User: The target is a bacterial cyclophilin TM1367-like domain-containing protein: MGERIKITAGPIVLEAELGDTETAREVIKALPIESTAQTWGDEIYFTIPVQMGRDDTARDVVGMGEIGYWPPGRAFCIFFGPTPASEGNEIRAASAVNIIGRVLGDPTVLKQVKDGDIVRLEKKD

The starting nanobody is: QVKLQQSGGGLVQPGGSLRLSCAASESVGSDSLMGWYRQAPGNQRELVATIAGYRRTKYADSVKGRFTISRDNAKNTVYLQMNNLEPGDTAVYYCNLAVDTGRNTVVDYWGQGTQVTVSS

A model of the two together, with the target as the first chain:
Amino acid sequence: MGERIKITAGPIVLEAELGDTETAREVIKALPIESTAQTWGDEIYFTIPVQMGRDDTARDVVGMGEIGYWPPGRAFCIFFGPTPASEGNEIRAASAVNIIGRVLGDPTVLKQVKDGDIVRLEKKD
Amino acid sequence: QVKLQQSGGGLVQPGGSLRLSCAASESVGSDSLMGWYRQAPGNQRELVATIAGYRRTKYADSVKGRFTISRDNAKNTVYLQMNNLEPGDTAVYYCNLAVDTGRNTVVDYWGQGTQVTVSS
Repeated sequence: MGERIKITAGPIVLEAELGDTETAREVIKALPIESTAQTWGDEIYFTIPVQMGRDDTARDVVGMGEIGYWPPGRAFCIFFGPTPASEGNEIRAASAVNIIGRVLGDPTVLKQVKDGDIVRLEKKD
Repeated sequence: QVKLQQSGGGLVQPGGSLRLSCAASESVGSDSLMGWYRQAPGNQRELVATIAGYRRTKYADSVKGRFTISRDNAKNTVYLQMNNLEPGDTAVYYCNLAVDTGRNTVVDYWGQGTQVTVSS
């Protein structure tokens, strides 16, 4: 079951589609979520009230616009380009993240987000 | 099990500096998160700073610019350099290691606590 959500991060509003994994379902159950963004190269991440360990979707290298859940920091992560962990043009998380969805539209607009910007996640509709 | 041994606290005047250390009893992977939390009497334990692989750091707003977290992987040790200390920094400081052990569980290990007192 795919679920559409609205992401507001500082001046940016995007939509995303979350997948049908246990981690994604736990995020959906916790909506709405408000937190504060951290930036790390072309990634933003923020703590959410979800505690999950790594699942079998977990990857270190992810795709443009993918959304991950990072278990050690209990963080919702959105990737939109290389990070300090990346080699070459790859997009690499700090450590393996559960893949839980993808941003719809152009994720590179998230380059405008700054440390400390307010982030809200809400169900769409 | 992993044990965390802390050192380096104490009494300091406002404006002073202290360095806390926390050594893990075993080698910890790059997919672990180490950090410092603090708790003053009557308050909840709060995040101070964390560090993951590739020097991915996070700081509480109240300590940004004053505190610096660092990690020496060869010694399995995390450090907290605390500068320009204020009375509001008085608390017991706890080292934390969060390890993603796989399905369903992130395991937290805690150090014994180190008192930091900034006298006014």

Where do they meet?

Model: On a patch of target aromatics, W40, Y45 and W70, alongside P71, P72 and several charged residues. All structures and effects here are computed and may not reflect real binding. Numbering is sequential along each chain.

In the binder's CDR2, Y54 lies against target W40, A85 and A94, while R56 touches all three aromatics and forms a salt bridge with target E43. CDR1 and CDR3 cover the prolines and bring aspartates to target R54 and R74.

User: Is Y54R with R56S an upgrade over the starting design?

Model: No, it's predicted to be a large downgrade. These replacements remove both the tyrosine ring and the arginine that pairs with target E43. The variant has no reliable pose, so its new contacts are unknown.

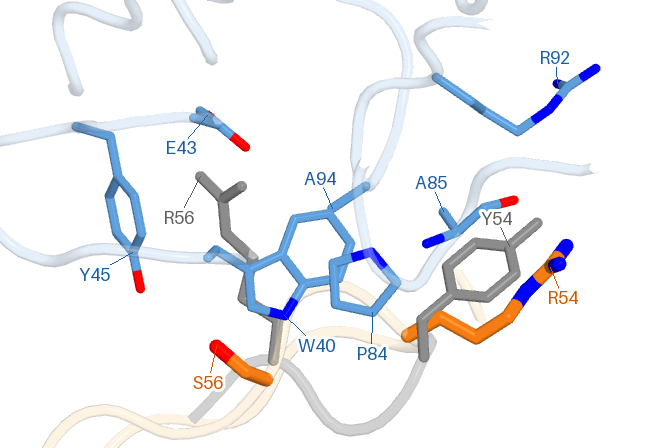
Y54R and R56S on the earlier pose near target W40 and E43, with old side chains gray, new ones orange and target residues blue. Only one of the repeated predictions is pictured each time, with dashes for its possible hydrogen bonds; the text counts only contacts that most of the models share.

User: What's the binding verdict on Y54I with D100G?

Model: Unfavorable: much weaker predicted binding, with no clear placement. Isoleucine lacks a flat face for target W40, and glycine strips the side chain from a CDR3 residue nestled against target R54, P71 and P72. Either loss could matter.

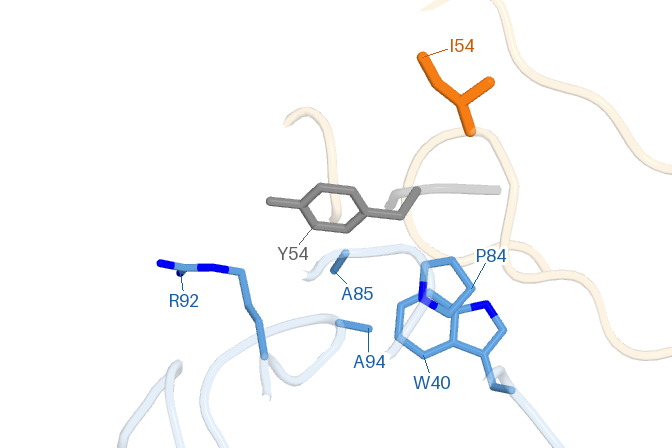
Y54I on the earlier pose, near target W40, A85 and A94.

User: Would you expect Y54E, R55Y and D108T to destabilise the complex?

Model: Yes, it's likely destabilised severely, and its geometry is uncertain. Binder R55 has no lasting contact to lose, but Y54E would put a charge against a nonpolar surface, and D108T removes CDR3's salt bridge to target R74.

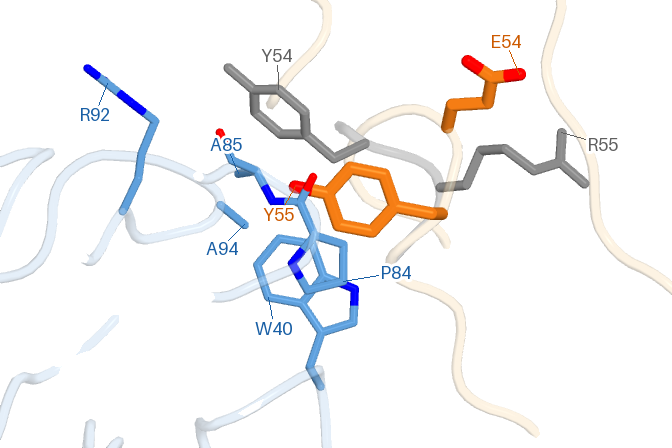
Y54E and R55Y on the earlier pose, near target W40 and A85.

User: Are S30A, R56K and A98V an upgrade?

Model: No, they're a steep predicted downgrade, without a dependable pose. Binder S30 and A98 only graze the target, so I suspect R56K. Lysine keeps the charge but lacks arginine's flat guanidinium group, which suits aromatic neighbours.

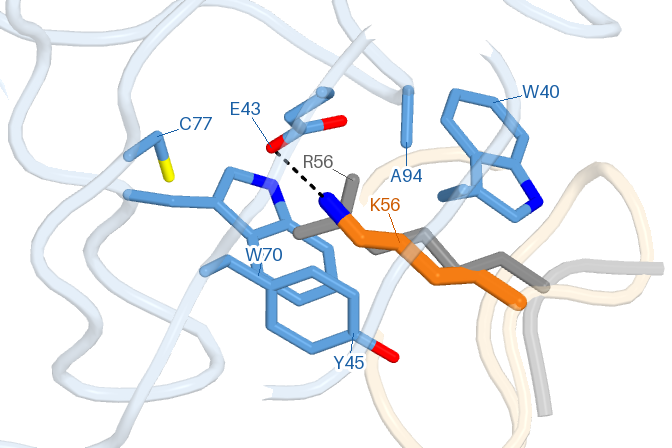
R56K among target W40, E43, Y45 and W70.

User: What's the verdict on G53S with R56Y?

Model: Unfavorable: far weaker modelled binding, and no settled arrangement. Tyrosine offers a ring but no positive charge for target E43. Serine might also crowd the spot where binder G53 skims target W40 and A94.

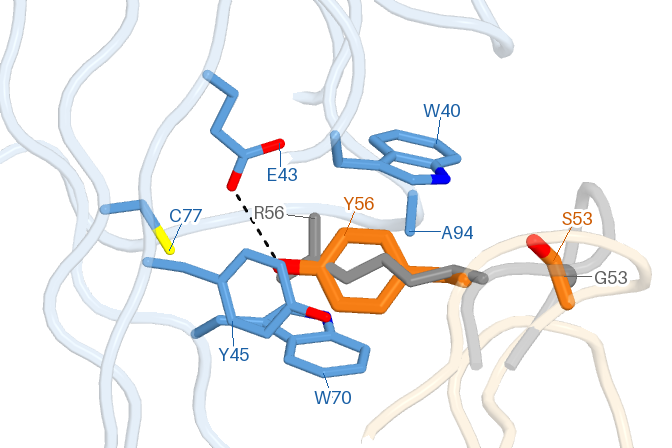
G53S and R56Y near target W40, E43 and A94.

User: Would D31Y, G53I and D108T destabilise the complex?

Model: Yes, probably by a lot. Binder D31 and D108 give up the charges that pair with target R54 and R74, while isoleucine adds bulk in CDR2. Where the new side chains would sit is unresolved.

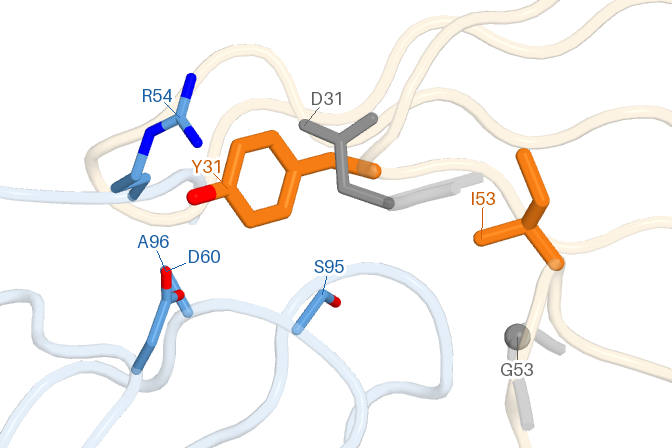
D31Y and G53I on the earlier pose, near target R54, D60 and S95.

User: Are K58R, R103E and T105G an upgrade?

Model: Yes, a large predicted upgrade, and this variant becomes the working design. In CDR2, R58 touches target Q38 and hydrogen-bonds to T47, just as lysine does. In CDR3, position 105 still brushes target G53, while 103, previously without a steady contact, now grazes target R54.

Binder D100 gains a salt bridge to that arginine and contact with target G53, although binder R56 loses target A94. Reversing the charge at 103 may help the loop settle beside target R54, but no replacement is tested alone.

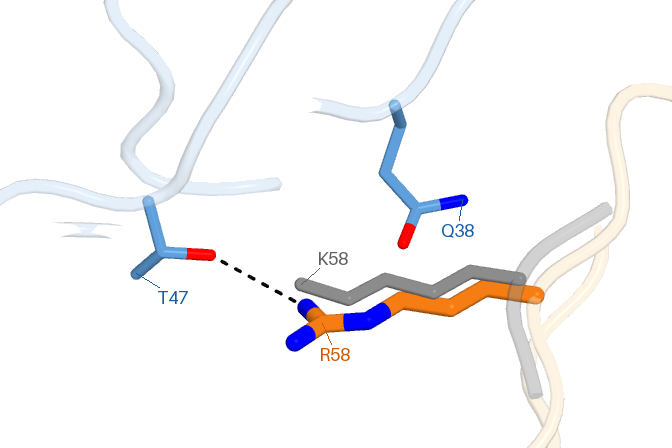
K58R beside target Q38 and T47.

User: What's the verdict on S30R with T101Y?

Model: Favorable: stronger predicted binding, so both join the working design. In CDR1, R30 just reaches target A94 and S95, where serine has no steady contact. Position 101 only skims target R54 either way. Binder L33 also gains contact with target W70, so the benefit may be indirect.

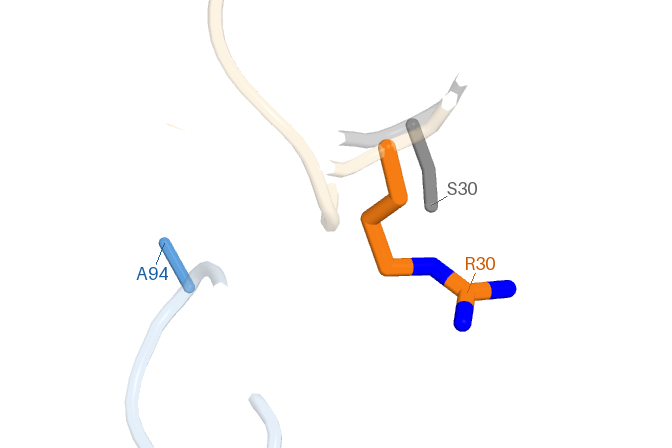
S30R near target A94.

User: Would you expect R58M with V106I to destabilise the complex?

Model: Yes, it's likely much less stable. Methionine keeps target Q38 and adds Y45, isoleucine rests on target P71 as valine does, and binder R56 regains target A94. However, binder Y54 loses that alanine, and D100 loses target G53 and a backbone hydrogen bond to target R54. Those losses, or the missing charge at 58, may outweigh the added packing.

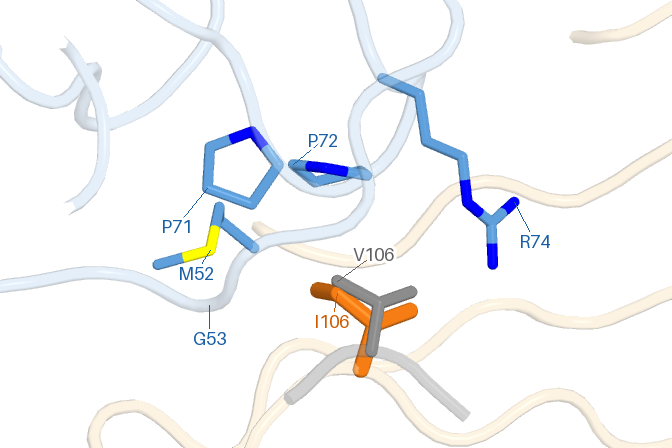
V106I near target M52, P71 and P72.

User: Is R30S with R56E an upgrade over the working design?

Model: No, it's a major computed downgrade, with no trustworthy pose. R56E would set a negative charge beside target E43, plausibly turning attraction into repulsion. R30S also removes the arginine that grazes target A94 and S95.

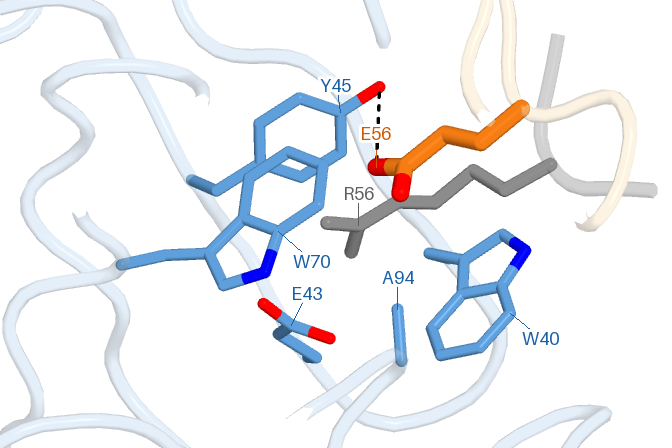
R56E near target E43, W40, Y45 and W70.

User: What's the binding verdict on D31H with V106Y?

Model: Unfavorable: binding is expected to be much weaker. In the working design, D31 only lightly touches target R54, P72 and S95, while V106 sits against target P71. Tyrosine may be too large there, though the variant can't be placed well enough to tell.

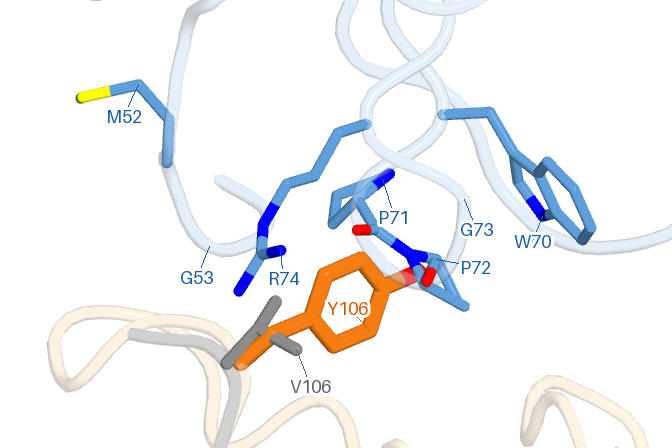
V106Y on the earlier pose, near target P71, P72 and R74.

User: Would G102S with N104F destabilise the complex?

Model: Yes, it's likely destabilised substantially. In CDR3, position 104 has no steady contact before or after, and 102 loses its faint touch on target G53. Nearby, binder D100 loses that glycine too, along with two hydrogen bonds to target R54. Binder R30 gains a salt bridge to target D60 but approaches the like-charged target R92. Perhaps the original residues permit a loop shape that holds D100 in place.

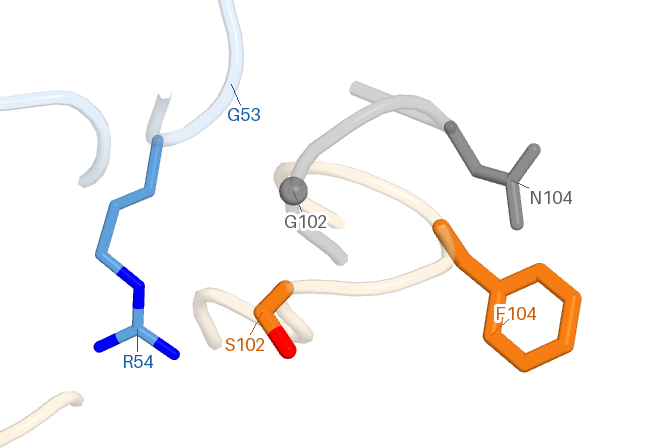
G102S and N104F with target G53 and R54.

User: Is V28P with V99I an upgrade?

Model: Yes, it's a predicted upgrade, and both are carried forward. Neither position, in CDR1 and CDR3 respectively, makes steady target contact before or after. Elsewhere, binder D100 gains packing against target P72, and binder R30 pairs with target D60 while nearing R92.

The replacements may shape the loops, with proline restricting the backbone. The same R30 pairing appears in the much poorer previous variant, so it is no guarantee of improvement.

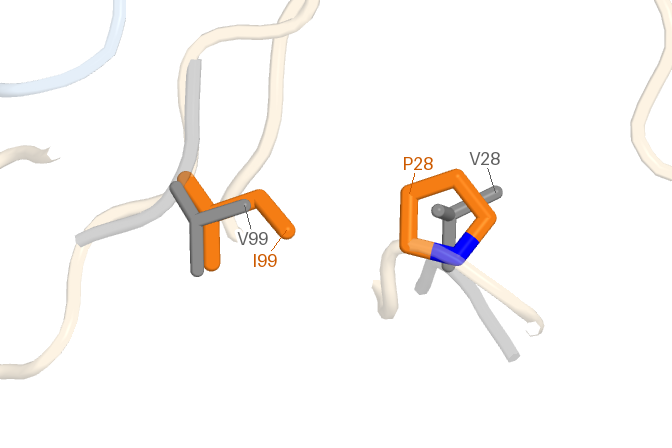
V28P and V99I, with no target residue close enough to draw.

User: What's the verdict on L33D with R56K?

Model: Unfavorable: far weaker predicted binding, without a convincing pose. In CDR1, L33 covers target W70 and P72, where burying an aspartate would probably be costly. Lysine again replaces the arginine among the target's aromatics, so either change could be responsible.

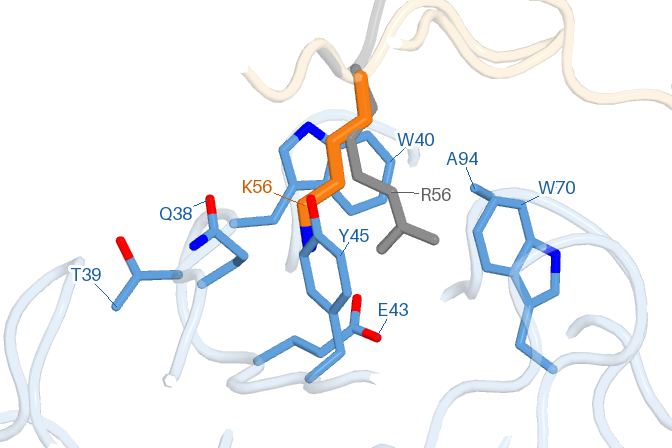
R56K on the earlier pose, near target W40, E43 and Y45.

User: Would you expect D100E with V106S to destabilise the complex?

Model: Yes, a large loss of stability is likely, and the new contacts are uncertain. Glutamate keeps the charge, but its extra length may upset D100's hydrogen bonds and salt bridge with target R54. Serine offers target P71 less nonpolar surface than valine.

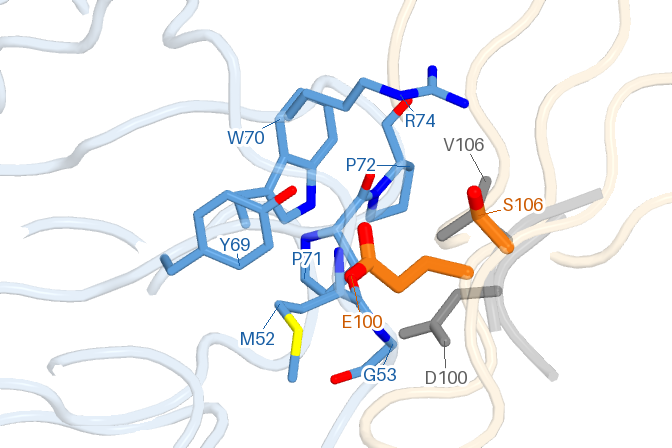
D100E and V106S on the earlier pose, near target P71 and P72.

User: Which design comes out best overall?

Model: The one carrying V28P, S30R, K58R, V99I, T101Y, R103E and T105G: QVKLQQSGGGLVQPGGSLRLSCAASESPGRDSLMGWYRQAPGNQRELVATIAGYRRTRYADSVKGRFTISRDNAKNTVYLQMNNLEPGDTAVYYCNLAIDYGENGVVDYWGQGTQVTVSS

It is predicted to bind far better than the start, with a confidently modelled interface.

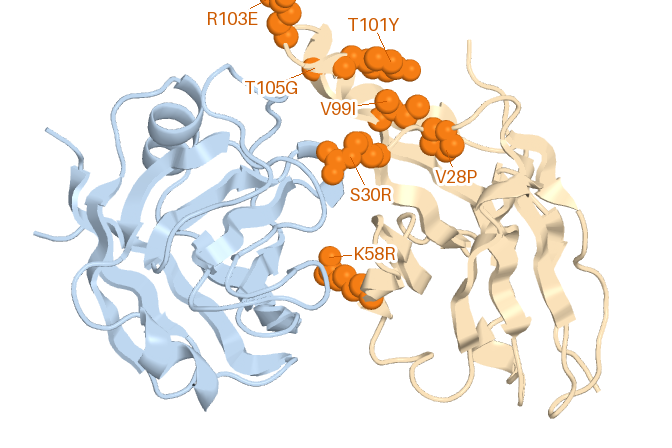
The final complex, with the target pale blue, the binder pale orange and side chains that differ from the start as orange spheres.

User: What does this target want from a binder?

Model: The predictions favor keeping the central contacts and adjusting their surroundings, though replacements always come in groups, so each position's role is inferred. In CDR2, they favor tyrosine at 54 against target W40, arginine at 56 between the target's aromatics and E43, and a positive, hydrogen-bonding side chain at 58 near target Q38 and T47.

Nonpolar binder residues L33, A52 and V106 suit the target's W70, P71 and P72 surface. Aspartates at binder positions 31 and 100 complement target R54, and another at 108 meets target R74.

The predictions disfavor variants that lose the ring at binder position 54, replace R56 even with lysine, put charge at 33 or remove those aspartates. They also suggest caution about replacing binder V106, enlarging binder G53 or G102, or making any change that loosens D100's hold on target R54.